Mutating a minibinder against a Rhodococcus DUF3263 protein

The surface covered by this 74-residue minibinder was a largely helical patch on a DUF3263 domain-containing protein from Rhodococcus. Two stretches of the target formed it, one near the N-terminus and one in mid-chain, setting nonpolar side chains among charged ones. Every structure and outcome described here was computed, and no binding was measured.

Target sequence: MSDERSRMMALAERWYRFGGGNPEDIMVEFGITEAVFFARLRQLLACSPELMSHPISQAIDDVAAGRLSAIGSGHSQGAQPIDRRPEAKSA

Starting binder sequence: NPPNLPLSDKDLLIMLEINHPINEAKDSASPDKIREAERIKDRALEEASKISDPKERKRILKKALKRVKKVLAA

Predicted complex (target, then binder):
């Protein structure tokens, strides 16, 4: 898959407004944990000033940072205090 | 077959702009329109990944953006 960065950004853009995406969806599509996914996503954005200049990318990076902080501080809840409606992905 | 060429950061920005209206439309638009918009996106991505000229890649992706917006607005 030569366009892994494109697929990562697509998943991030789909779900950032809903808290960043479910670990199950990430595992189905990429075969990795959410911790690895969000760490790679932050690295992708940090290495691309052009991408990071876009407000959506900045919001995606904020969500990724929050997800990584939540993993490091304890339980992997994946839940939000407010409504969430993740869509299942067929991949 | 050789693998597709990697997208540039400029290509990824345009893909971000294509995905945005598709994701917004998933709250309200018909599934048929979503499927067609995603097909336009996927074909453009496939086509652009085979082109080495950055101006042609930009043209292909920007054209797809316009078509996606038209399909979702119809």
């Amino acid at each position: 898959m030569s366009d892994e960065r494109s697929r990562m950004m697509a998943l991030a853009e789909r779900w950032y407004r809903f808290g960043g995406g479910n670990p199950e969806d990430i595992m189905v599509e990429f075969g990795i944990t959410e911790a690895v996914f969000f760490a790679r996503l932050r690295q992708l954005l940090a290495c691309s000033p052009e991408l990071m200049s876009h407000p959506i990318s900045q919001a995606i990076d904020d969500v990724a940072a929050g997800r990584l902080s939540a993993i490091g501080s304890g339980h992997s809840q994946g839940a939000q205090p407010i409504d969430r409606r993740p869509e299942a992905k067929s991949a | 077959n050789p693998p597709n060429l990697p997208l540039s950061d400029k290509d990824l920005l345009i893909m971000l702009e294509i995905n945005h209206p598709i994701n917004e439309a998933k709250d309200s638009a018909s599934p048929d329109k979503i499927r067609e918009a995603e097909r336009i996106k996927d074909r453009a991505l496939e086509e652009a990944s085979k082109i080495s000229d950055p101006k042609e890649r930009k043209r292909i992706l920007k054209k797809a953006l316009k078509r996606v917006k038209k399909v979702l607005a119809a």

The binder engaged the patch mainly through its first helix. Binder L12 rested on target R5, S6 and L51, binder L13 on target L51 and H54, and binder L16 on target E13, H54 and I56. At one end of this leucine row, binder D9 formed a salt bridge with target R5. Beyond the other, binder H20 met target E13 and I56, and binder N23 and K26 lay against target R14. Each candidate was made from the best design so far, called the parent sequence, and compared with it.

1. N19P was, by prediction, a large loss for binding. Binder N19, in the first helix, had only grazed target A10 and E13, yet with proline there the binder could not be placed reliably. Proline lacks the amide hydrogen needed for helical hydrogen bonding, so distortion of the binding helix was a likelier cause than the loss of those faint contacts.

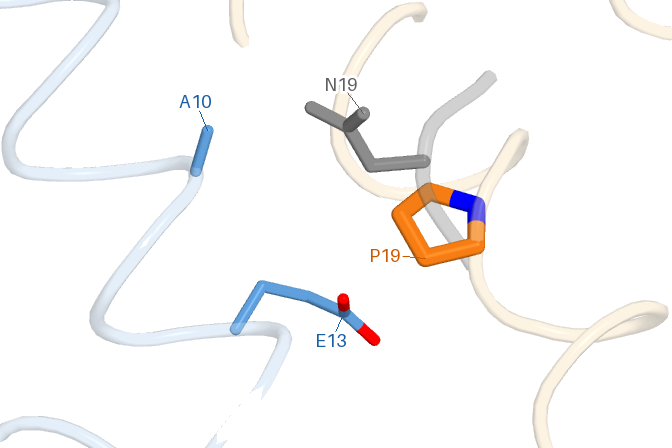
Binder mutation N19P, with the old side chain in gray, the new one in orange, and target A10 and E13 in blue. In every panel, a dashed line is a polar contact in that particular model; the discussion ignores those that don't recur across predictions.

2. N23Q, set against the parent sequence, was predicted to bind worse. Glutamine kept the amide group and still leaned on target R14, but binder K26 no longer packed against that arginine, and binder L16 lost contact with target I56. The extra methylene may have changed how the first helix was seated.

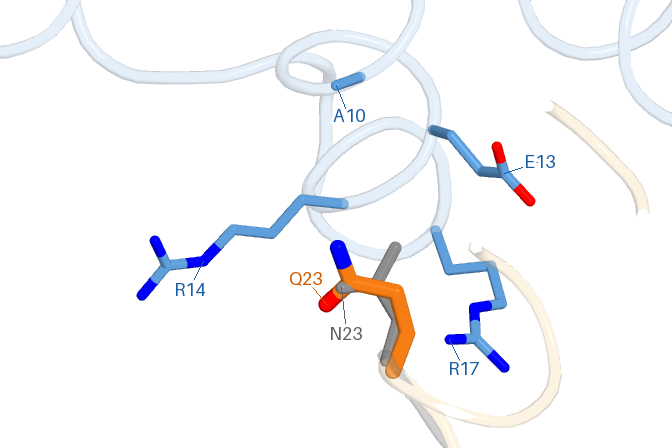
Binder mutation N23Q with target A10, E13, R14 and R17.

3. The L13E variant's predicted affinity sank far below that of the parent sequence. The leucine had covered target L51 and H54, whereas the glutamate variant had no dependable binding mode. A carboxylate is costly to bury against a leucine, and nearby target E50 may have added repulsion.

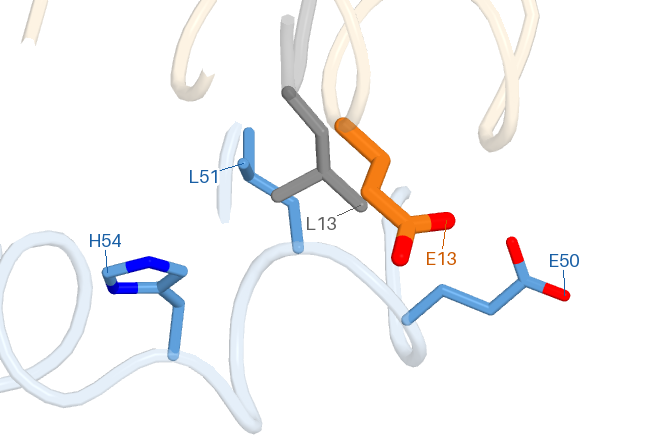
Binder mutation L13E beside target E50, L51 and H54.

4. Given D9F, L12I and L45I, the candidate was expected to fall far short of the parent sequence in binding, and its placement was uncertain. Phenylalanine could reproduce neither the salt bridge from binder D9 to target R5 nor its hydrogen bond to target S48. Isoleucine changed the branching at binder L12, which had fitted against target R5, S6 and L51, and at L45, a second-helix residue that had brushed target D3 and S6. The three effects could not be separated.

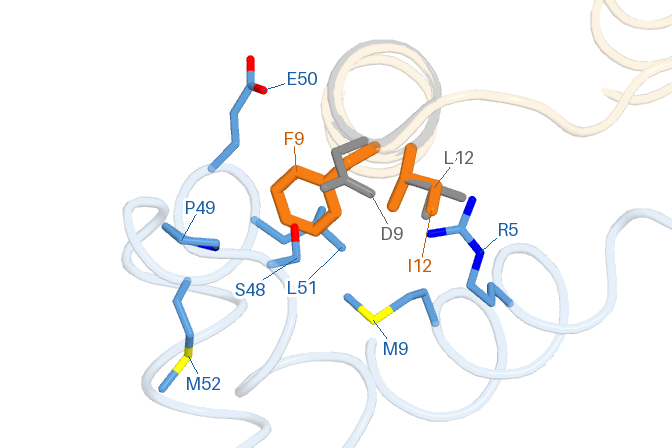
Binder mutations D9F and L12I, superimposed on the parent's pose, near target R5, M9, S48, E50 and L51.

5. Predicted affinity for the target improved after K26R, and this candidate became the parent sequence. Like the lysine, the arginine lay against target R14 at the end of the first helix, despite their shared positive charge. Elsewhere, binder E24 gained a salt bridge with target R17. Flat guanidinium groups can stack on one another, which may have settled this end of the helix and favored the new ion pair.

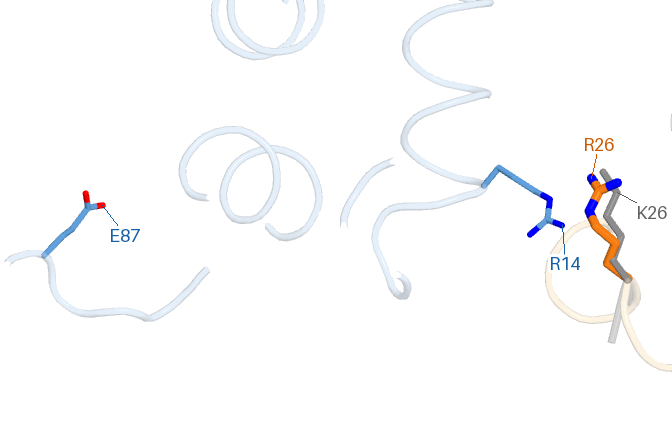
Binder mutation K26R with target R14 and E87.

6. Together, L7F, K10L and L16F amounted to a large predicted loss for binding. Binder F7, in the loop before the first helix, kept the backbone hydrogen bonds to target D3 and R5, and binder L10 still touched target E50. Binder F16 retained the leucine's partners and added target M9 and I60. However, binder D9 now sat close to the like charge of target E50, with no lysine at binder position 10 to offset it. That repulsion may have contributed, and the broader packing was no guarantee of a better design.

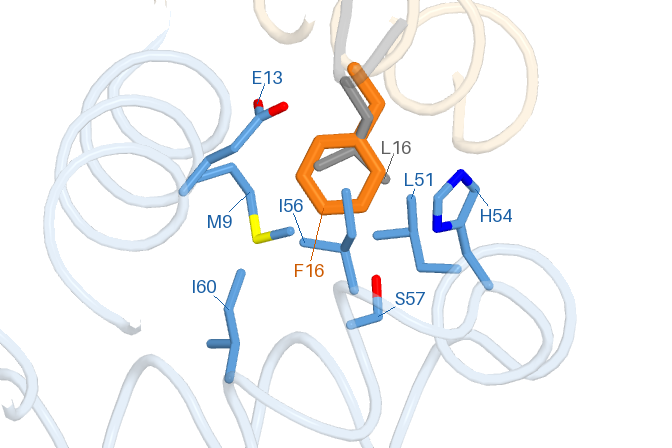
Binder mutation L16F among target M9, E13, H54, I56 and I60.

7. L12E, L13M and L45D, compared with the parent sequence, gave far worse computed binding and no trustworthy pose. Binder L12 and L13 had both rested on target L51, while binder L45 had skimmed target S6. Methionine preserved nonpolar character, so a charge at the closely packed position 12 was the more obvious suspect, although it was never tested alone.

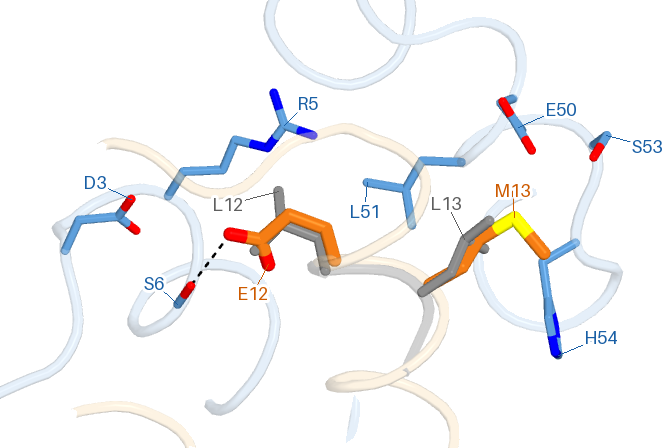
Binder mutations L12E and L13M with target R5, S6, E50, L51 and H54.

8. The N23H variant's modelled affinity dropped far beneath that of the parent sequence. Histidine stayed against target R14 and added a hydrogen bond to target E13, while binder M15 reached target S6. In exchange, binder H20 lost its backbone hydrogen bond with target E13, and binder R26 its packing on target R14. As with glutamine, a larger side chain at position 23 appeared to displace neighboring contacts.

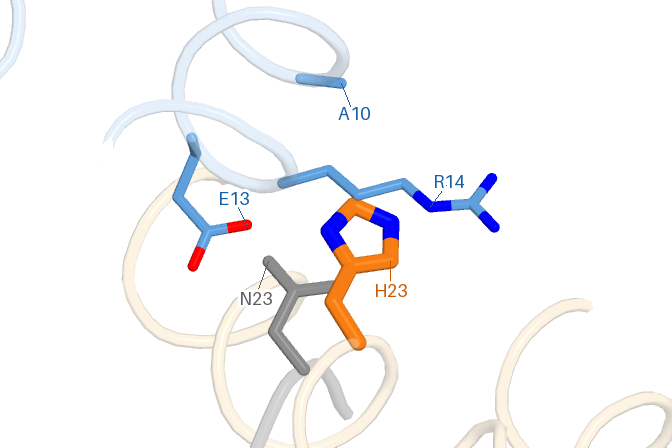
Binder mutation N23H near target A10, E13 and R14.

9. With R26D, the candidate was expected to bind far more weakly than the parent sequence. Charge alone would have suggested aspartate as a partner for target R14, but no convincing complex emerged. Lysine and arginine had both packed against that residue, so the reach of a long side chain may have mattered more than an opposite charge.

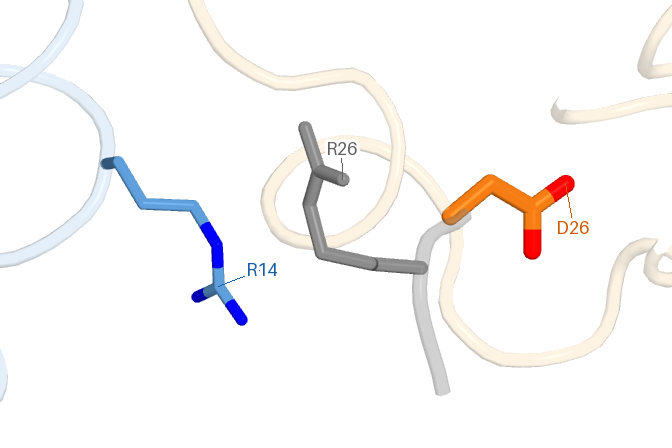
Binder mutation R26D, overlaid on the parent's pose, beside target R14.

10. Computed affinity after L16R was greatly reduced, and the binder's position became uncertain. The leucine had nestled among target E13, H54 and I56. Although arginine could in principle have paired with the glutamate, its long, charged side chain probably suited this partly nonpolar site poorly.

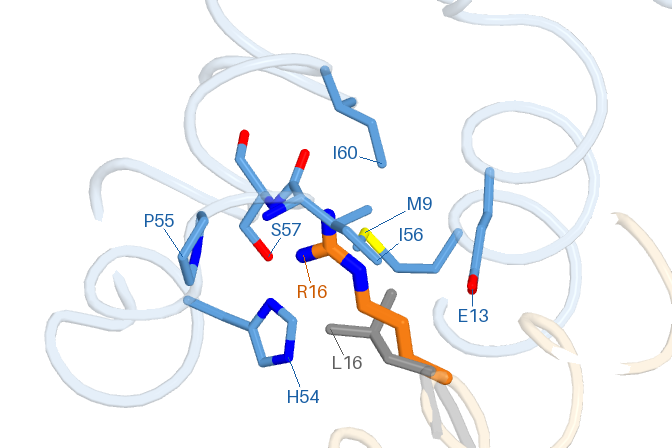
Binder mutation L16R, superimposed on the parent's pose, among target M9, E13, H54, I56 and I60.

11. P21A, D27P and S28T came out as a predicted gain for binding, and all three entered the parent sequence. None of these positions held a lasting target contact before or after. Elsewhere, binder N4 gained a hydrogen bond to the backbone of target M1, binder E17 gained one to target H54, and binder D9 settled against target S48. Removing a proline from the first helix and placing one in the following loop may have steadied the binding conformation, but no single mutation could be credited.

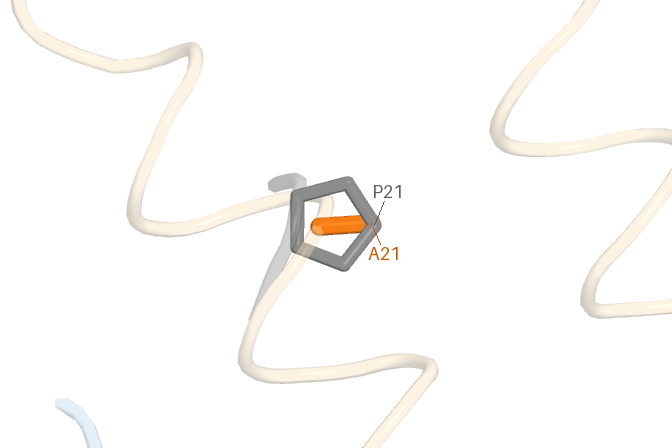
Binder mutation P21A, with no target residue near enough to be drawn.

12. L7Y, L16F and K41E, judged against the parent sequence, were far worse for predicted binding and left no reliable pose. Binder L7 had held target D3 and R5, binder L16 had met target E13, H54 and I56, and binder K41, in the second helix, had scarcely reached target A10. Aromatic residues at positions 7 and 16 had now fared poorly twice, though always together and alongside another mutation.

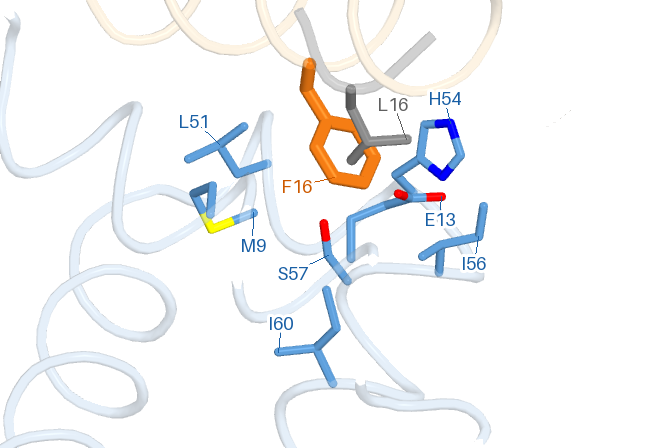
Binder mutation L16F with target M9, E13, L51, H54 and I56.

13. The variant carrying L13R, N19R and R26W had a predicted affinity far below that of the parent sequence. Binder R13 formed a salt bridge with target E50 and hydrogen bonds to its backbone and to target S53. It gave up the leucine's contact with target L51, however, and binder K10 lost its own bridge to target E50. Binder R19 kept target E13 but not A10, and binder W26 lay on target E87 instead of R14. The new interactions apparently did not repay those they replaced.

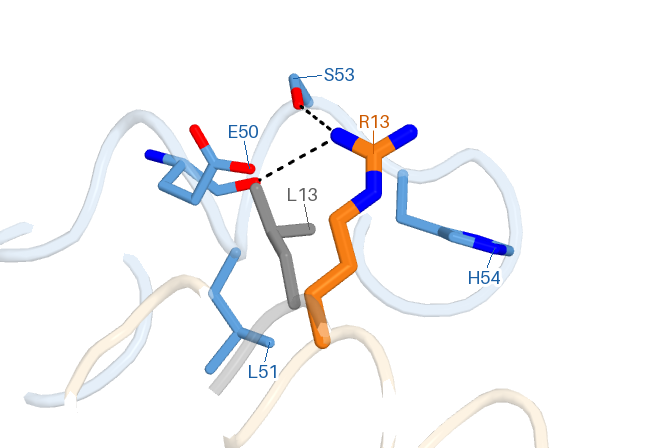
Binder mutation L13R beside target E50, L51, S53 and H54.

14. Given A48V, the candidate was expected to surpass the parent sequence in binding, and the mutation was carried forward. Neither alanine nor valine at this second-helix position touched the target consistently. Binder L16 exchanged target E13 for the nonpolar M9, while binder D9 and K10 lost packing against target S48 and E50, respectively. Valine may have adjusted the binder's internal packing, but the contacts did not clearly explain the gain.

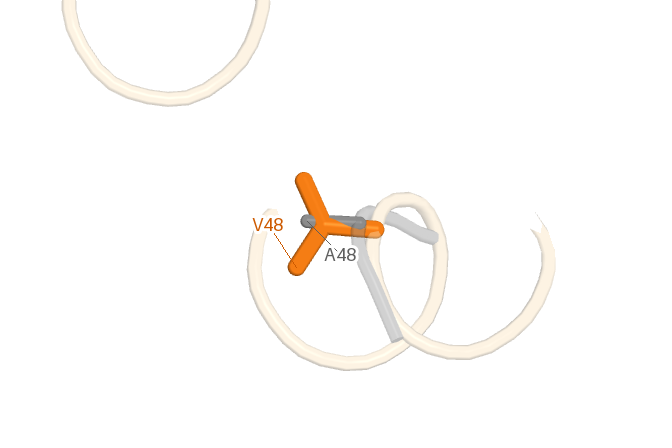
Binder mutation A48V, with no target residue within drawing distance.

15. Predicted affinity after D11E, K50R and K66E was essentially unchanged, so the parent sequence was retained. These positions, one in each of the three helices, made no persistent target contact in either form. Binder K10 traded its salt bridge with target E50 for simple packing, and binder L16 traded target L51 for I56. Their lack of a role at the interface probably explained why the set was tolerated, even with a charge reversal.

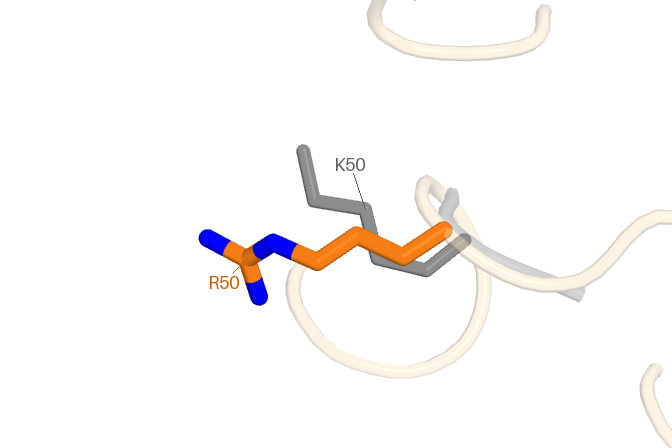
Binder mutation K50R, with no target residue close enough to appear.

16. K10W, L13A and E17K added up to a large predicted loss for binding, with no well-defined complex. Tryptophan removed the charge that had paired binder K10 with target E50. Alanine cut away most of the side chain that had covered target E50, L51 and H54, and E17K reversed a charge lying lightly against target H54. Any of these first-helix changes could have contributed.

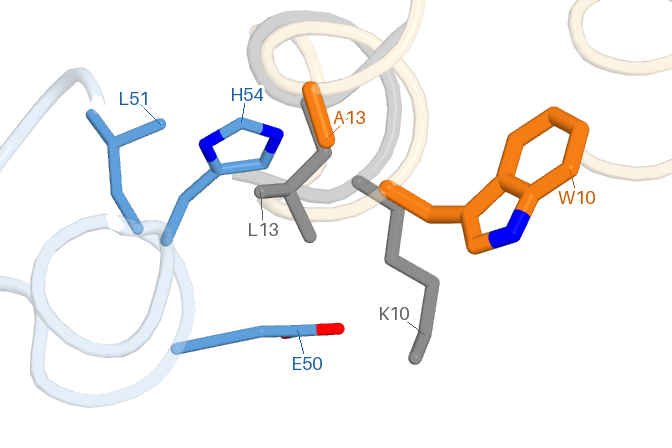
Binder mutations L13A and K10W, overlaid on the parent's pose, with target E50, L51 and H54.

The best design overall was candidate 14, which carried P21A, K26R, D27P, S28T and A48V. It was predicted to bind far better than the starting design, and its interface was modelled with confidence.

Final binder sequence: NPPNLPLSDKDLLIMLEINHAINEARPTASPDKIREAERIKDRALEEVSKISDPKERKRILKKALKRVKKVLAA

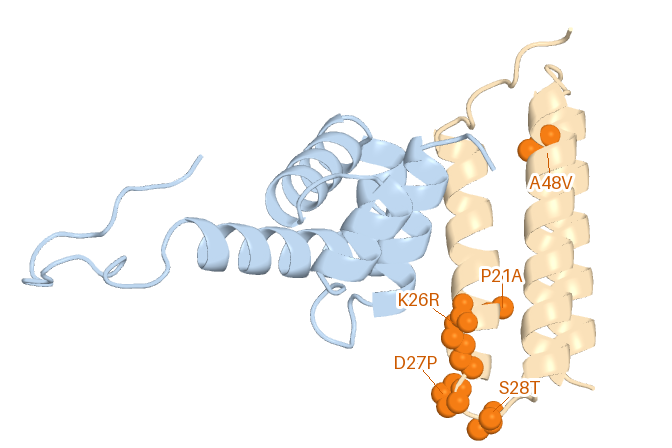
The whole final complex, with the target in pale blue, the binder in pale orange, and side chains that differ from the start as orange spheres.

For this target, the predictions favored an unbroken first helix with leucines at binder positions 12, 13 and 16, gathered around target L51 and extending to target R5, S6, M9 and H54. Polar contacts flanked them. At one end, binder L7 made backbone hydrogen bonds with target D3 and R5, an acidic binder D9 paired with target R5, and a basic binder K10 with target E50. At the other, binder H20 met target E13 and I56, and an acidic binder E24 paired with target R17. Against target R14, the preferred binder residues were a compact asparagine at position 23 and a long arginine at position 26.

Single mutations of the binder argued against glutamate at position 13, arginine at 16, proline at 19, glutamine or histidine at 23, and aspartate at 26. Aromatic residues at positions 7, 9, 10, 16 and 26, and replacements for L12, were disfavored only in combinations, so those warnings were less certain. Apart from K26R, the predictions favored keeping the contact residues and refining the helices and loop that supported them.